# Mutating a minibinder against a HicB-like antitoxin

The target is a HicB-like antitoxin domain-containing protein from Planctomycetia.

Target sequence: MSIIEERKGEEVQPTSVEWTALSDLSNPPKFTYECRIYLLREDDGRYSAWLADLPGIASHGSTLNRAVENIKEAFIGALSVYQTRGSEVPWLARPEEKPTDALERWILVDA

Starting minibinder: MEVLIRELSPDVVRVRLRLDNGDTYIFEYDFELGTHPYTSATPPRPAPAQNVAQVVEALRRRR

All structures and binding outcomes here come from computation, not from experiments.

## 1. Tyr38→Met

Tyr38, in the binder's fourth strand, hydrogen-bonds to target Glu34 and rests against target Trp106. Methionine is predicted to diminish binding. It only grazes Trp106, and the binder's nearby His36 loses contacts too. Tyrosine's hydroxyl and flat ring probably both matter, and methionine offers neither.

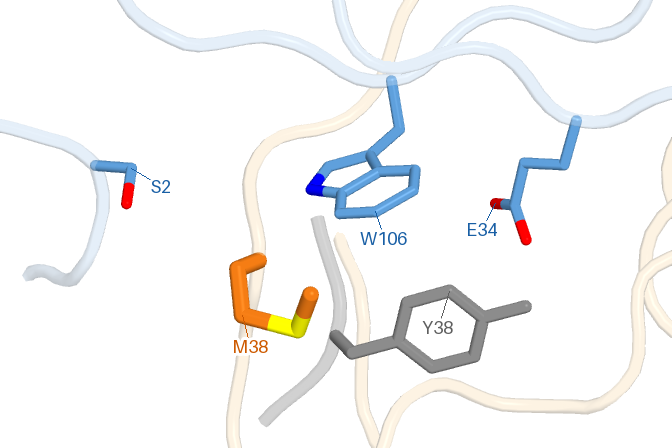
Tyr38→Met beside target Ser2, Glu34 and Trp106, with the old side chain gray, the new one orange and target residues blue. These views use one predicted model apiece and draw its polar contacts as dashes; only those that persist from model to model count as bonds in the text.

## 2. Val15→Glu

The binder's Val15, in its second strand, scarcely reaches target Trp19. The mutation is predicted to diminish binding sharply, and the mutant cannot be placed reliably. So faint a contact explains little; perhaps the charge disturbs the binder's own fold.

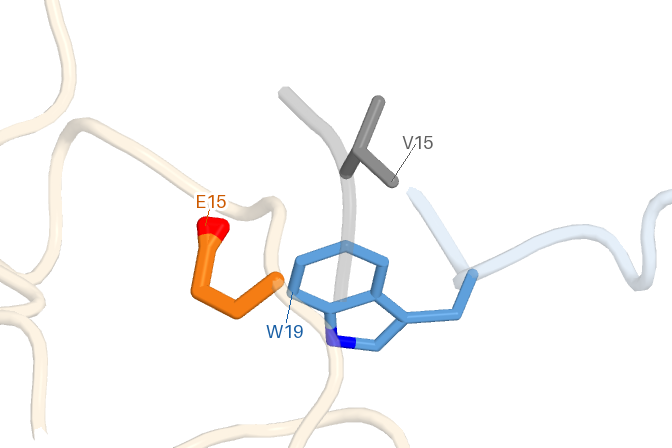
Val15→Glu laid onto the baseline's pose, near target Trp19.

## 3. Tyr38→Glu

Here glutamate replaces the binder tyrosine that contacts target Glu34 and Trp106. Predicted binding falls steeply, with no trustworthy pose. The ring is again missing, and the new negative charge would probably repel Glu34.

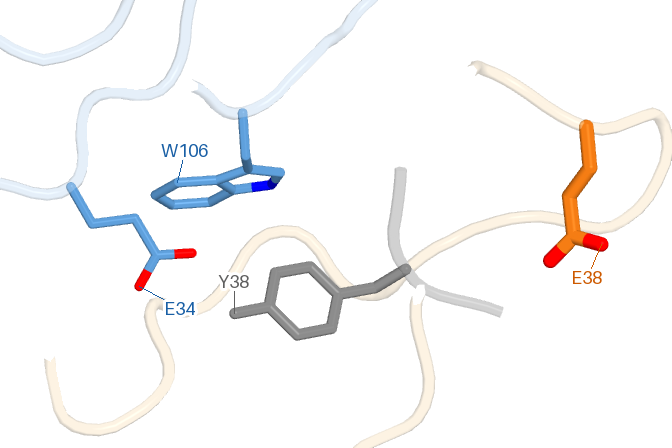
Tyr38→Glu laid onto the baseline's pose, with target Glu34 and Trp106.

## 4. Arg14→Ala

Arg14, in the binder's second strand, lies against target Trp19. Alanine is predicted to boost binding greatly, and this mutant becomes the baseline. Ala14 still touches Trp19, while binder Arg6 gains contact with target Glu18 and binder Arg62 with target Leu22; binder Ile5 loses its packing against target Thr20. Removing a long, charged side chain may let the target's loop settle more comfortably.

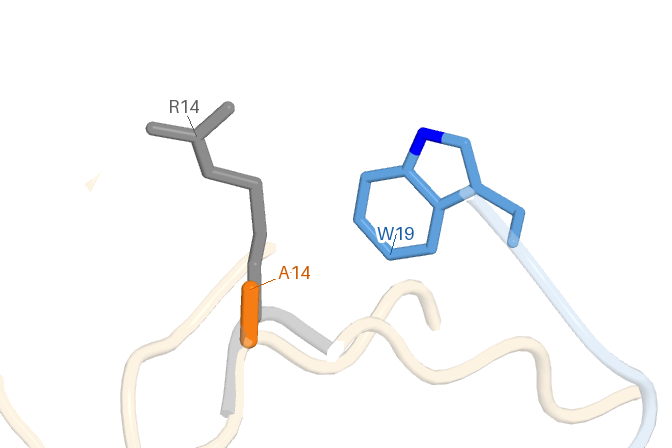
Arg14→Ala next to target Trp19.

## 5. Leu4→Arg/Val12→Arg

Leu4, in the binder's first strand, contacts target Trp19 and Ala21, whereas binder Val12 has no consistent target partner. Together the mutations are predicted to diminish binding severely, leaving the pose uncertain. More positive charge on these arginine-rich strands may be unfavorable, but neither mutation can be singled out.

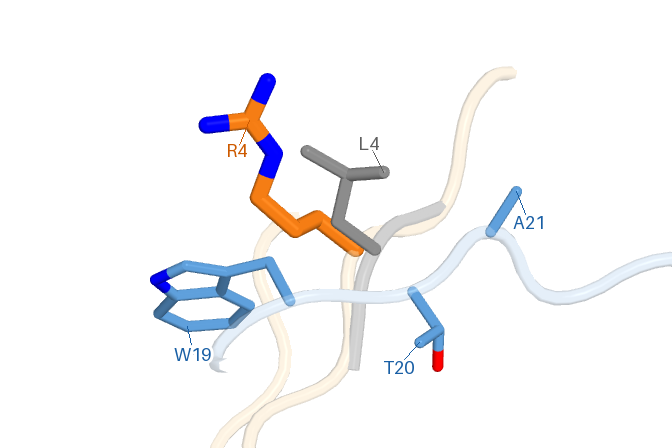
Leu4→Arg laid onto the baseline's pose, with target Trp19, Thr20 and Ala21.

## 6. Ala47→Trp

Ala47 sits in a binder loop and just brushes target Glu34. A large drop in binding is predicted, and no dependable complex emerges. The bulky indole may not fit, though that is conjecture without a reliable pose.

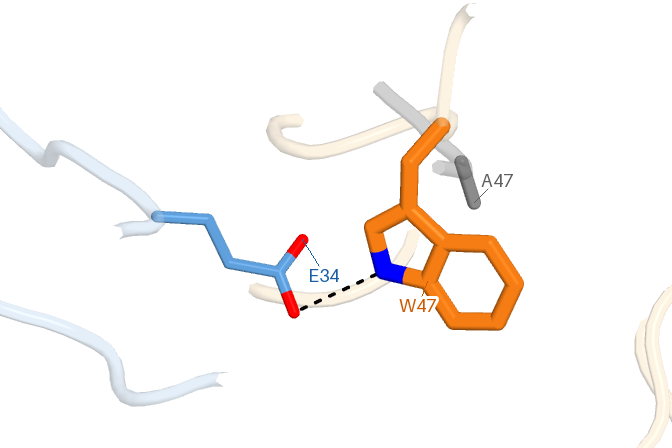
Ala47→Trp near target Glu34.

## 7. Leu33→Trp/Ala58→Tyr

The binder's loop residue Leu33 meets Leu64 and Asn65 on a target helix, and its helical Ala58 touches target Leu22. This pair is predicted to diminish binding greatly, with the binder's placement in doubt. Either large ring could crowd its site.

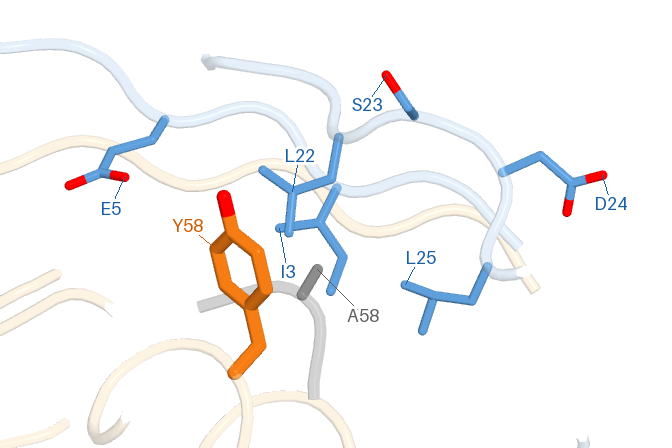
Ala58→Tyr with target Ile3, Glu5, Leu22, Ser23, Asp24 and Leu25.

## 8. His36→Tyr/Gln50→Ala

His36, in the binder's fourth strand, hydrogen-bonds to target Glu34 and the backbone of Trp106, and packs against both of these plus Ile107 and Leu108. Gln50, in the binder's helix, touches target Pro28. The mutant is predicted to boost binding and takes over as the baseline.

Tyr36 keeps the packing, the Glu34 bond and the backbone pairing with Trp106, though histidine's additional bond to that backbone goes. Ala50 skims target Pro29, which binder Ala53 now contacts. A larger ring may cover the target's strands better, or a trimmed helix may sit closer; the two effects cannot be separated.

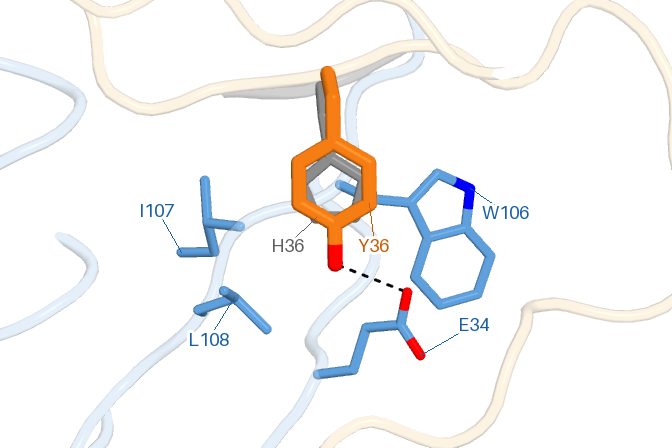
His36→Tyr against target Glu34, Trp106, Ile107 and Leu108.

## 9. Leu4→Glu/Ile5→Thr

Binder Leu4 touches target Trp19 and Ala21, while binder Ile5 pairs its backbone with target Thr20 and packs against Thr20 and Leu22. Predicted binding is essentially unchanged, so the baseline stays. Glu4 contacts Trp19 and Thr20, and Thr5 retains the backbone bond and the Leu22 contact. Strand pairing may matter more here than greasy side chains.

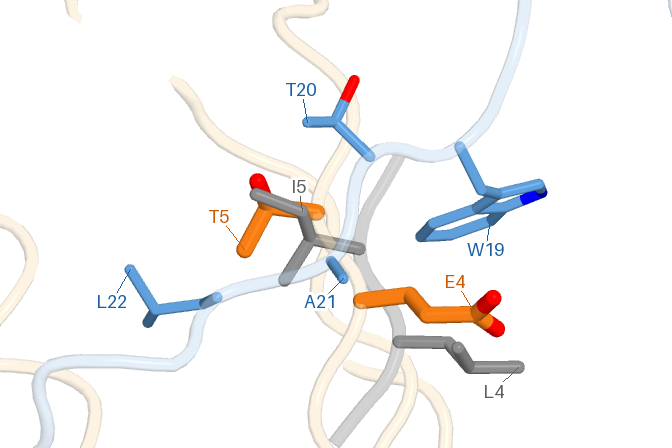
Leu4→Glu/Ile5→Thr along target Trp19, Thr20, Ala21 and Leu22.

## 10. Leu4→Met/Leu33→Glu

Two binder leucines change: Leu4 beside target Trp19 and Ala21, and Leu33 beside target Leu64 and Asn65. The mutant is predicted to diminish binding drastically and has no convincing pose. Since position 4 has just tolerated a bigger chemical change, a charge against hydrophobic Leu64 is the likelier, though unproven, cause.

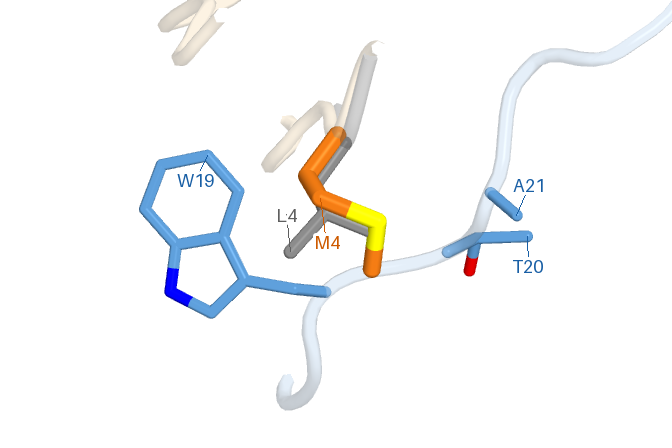
Leu4→Met laid onto the baseline's pose, with target Trp19, Thr20 and Ala21.

## 11. Leu33→Phe/Pro37→Arg

Binder Leu33 leans on target Leu64 and Asn65, and Pro37, in the binder's fourth strand, on target Arg105. These mutations are predicted to boost binding, and both enter the baseline. Phe33 keeps leucine's partners, and Arg37 packs against Arg105 despite their like charges. The backbone of binder Glu32 loses a hydrogen bond to Asn65. The contacts do not explain the gain, although replacing proline may make the strand more regular.

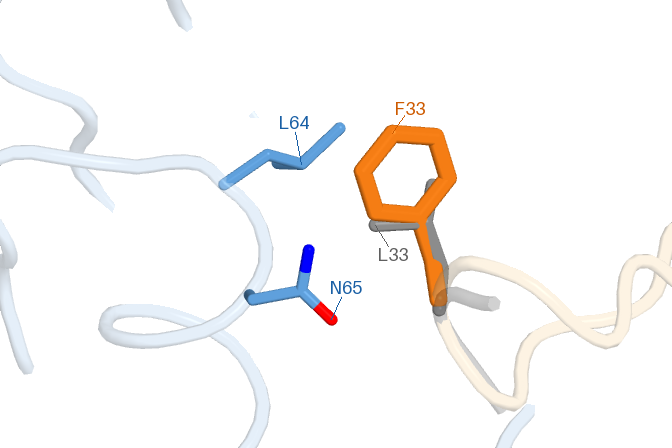
Leu33→Phe beside target Leu64 and Asn65.

## 12. Pro46→Lys

Pro46, in a binder loop, packs against target Trp106. Lysine is predicted to diminish binding. It still touches Trp106 and adds a salt bridge to target Glu34, but binder Arg6 loses its packing with target Val17 and Glu18. An exposed salt bridge may not repay the loss of proline's rigidity.

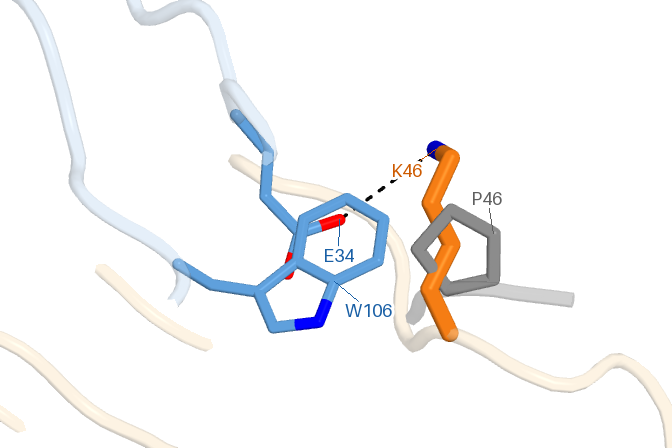
Pro46→Lys with target Glu34 and Trp106.

## 13. Arg16→Val/Ala50→Ile

Arg16, in the binder's second strand, contacts target Trp19, and binder Ala50 lightly touches target Pro28 and Pro29. The prediction shows no real change in binding, and neither mutation is kept. Val16 still meets Trp19. Ile50 packs against Pro28, but binder Ala53 loses Pro29, so one contact may simply replace another.

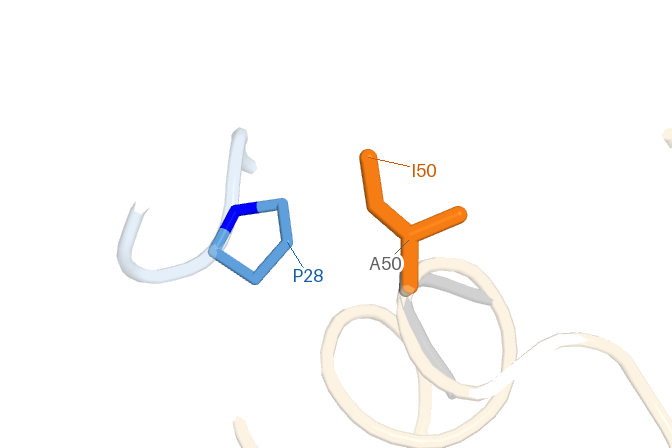
Ala50→Ile next to target Pro28.

## 14. Leu4→Glu/Phe33→Leu

Binder Leu4 contacts target Trp19 and Ala21, and binder Phe33 covers target Leu64 and Asn65. Binding is predicted to hold steady, and the baseline stands. Glu4 again meets Trp19 and Thr20, while Leu33 keeps both partners. Either hydrophobic residue seems adequate at 33, hinting that Arg37 contributed to the earlier gain.

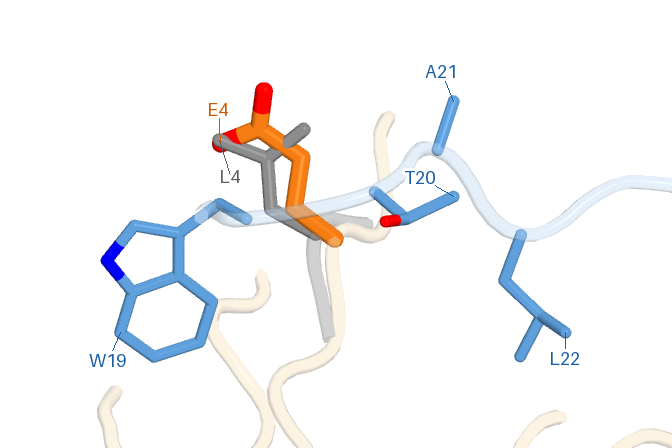
Leu4→Glu with target Trp19, Thr20, Ala21 and Leu22.

## 15. Leu4→Asn/Ala58→Leu

Binder Leu4, against target Trp19 and Ala21, changes along with binder Ala58, against target Leu22. Predicted binding stays about level, so this mutant is set aside. Asn4 retains only Trp19. Leu58 reaches both Leu22 and target Leu25, but binder Leu59 loses Leu22, suggesting that packing is merely redistributed.

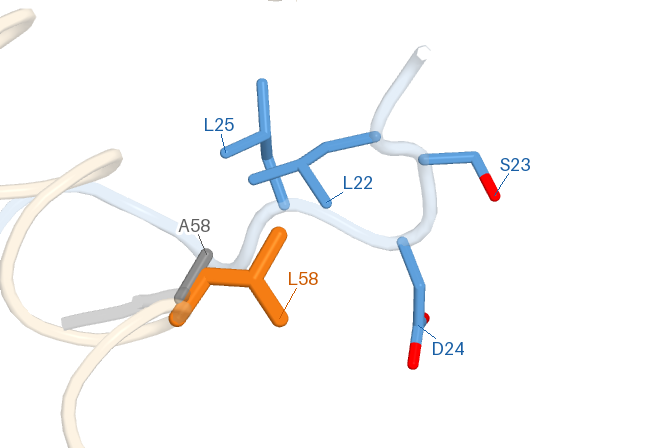
Ala58→Leu beside target Leu22, Ser23, Asp24 and Leu25.

## 16. Tyr36→Lys/Ala53→Lys

Binder Tyr36 hydrogen-bonds to target Glu34 and spans target Trp106, Ile107 and Leu108; Ala53, in the binder's helix, touches target Pro29. The two lysines are predicted to diminish binding. Lys36 forms a salt bridge with Glu34 and keeps Trp106, but gives up Ile107 and Leu108. Lys53 adds Leu108 packing and a salt bridge to target Asp110. The new charge pairs probably cannot replace the ring's broad coverage, though neither mutation is tested alone.

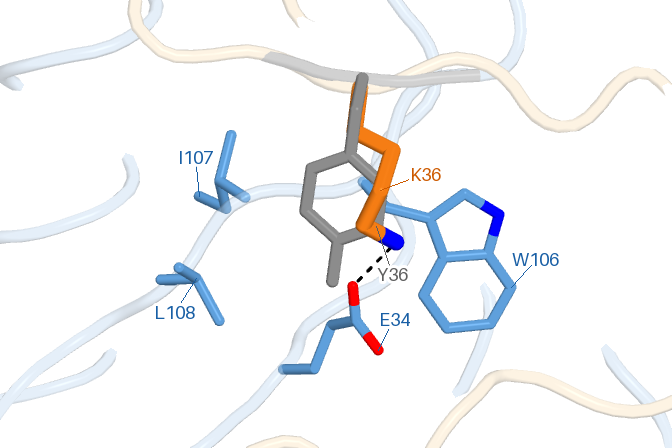
Tyr36→Lys with target Glu34, Trp106, Ile107 and Leu108.

## 17. Tyr38→Trp/Ala58→Leu

Binder Tyr38 bonds to target Glu34 and packs against target Trp106, while binder Ala58 touches target Leu22. This combination is predicted to diminish binding strongly. Trp38 keeps Trp106 but loses the Glu34 bond, and binder Pro46 comes away from Trp106. Leu58 again adds target Leu25, while binder Arg61 loses its bond to the backbone of target Asp24. Because Leu58 was tolerated in mutant 15, tryptophan is the likelier cause.

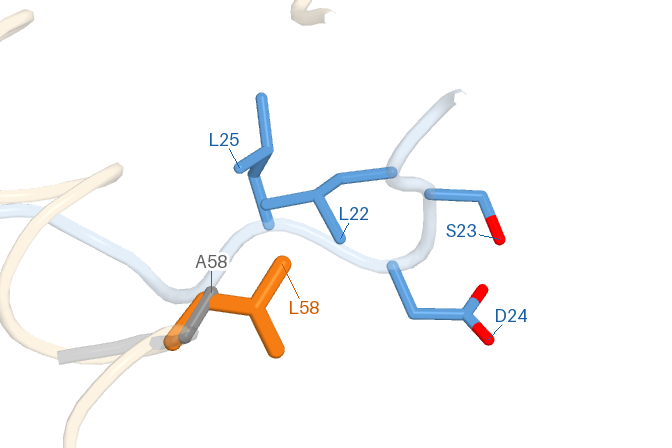
Ala58→Leu with target Leu22, Ser23, Asp24 and Leu25.

## What this target wants from a binder

The best design is mutant 11, carrying Arg14→Ala/Leu33→Phe/His36→Tyr/Pro37→Arg/Gln50→Ala. It has a confidently modelled interface and is predicted to bind far better than the starting design.

Final sequence: MEVLIRELSPDVVAVRLRLDNGDTYIFEYDFEFGTYRYTSATPPRPAPAANVAQVVEALRRRR

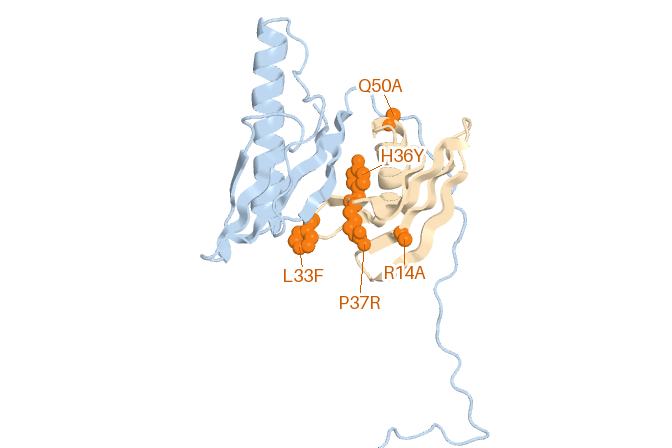
The final complex, with the target pale blue, the binder pale orange and side chains that differ from the start as orange spheres.

The predictions favor backbone pairing on two fronts: binder Val3 and Ile5 with target Leu22 and Thr20, and binder Tyr36 with target Trp106. Tyrosines at binder positions 36 and 38 supply both rings for packing and hydrogen bonds to target Glu34, and every replacement tried at 38 fares worse. The binder's helix adds hydrophobic contacts with target Leu22 and Leu108.

Elsewhere on the binder, the predictions favor a small alanine at 14 beside target Trp19, leucine or phenylalanine at 33 against target Leu64, and proline at 46 against target Trp106. Positions 4, 5, 16 and 50 look more forgiving, though they were changed only in pairs.

They argue against glutamate at 15 or 38, tryptophan at 47, and probably a charge at 33. Trading ring packing for a salt bridge to target Glu34 is also predicted to cost binding.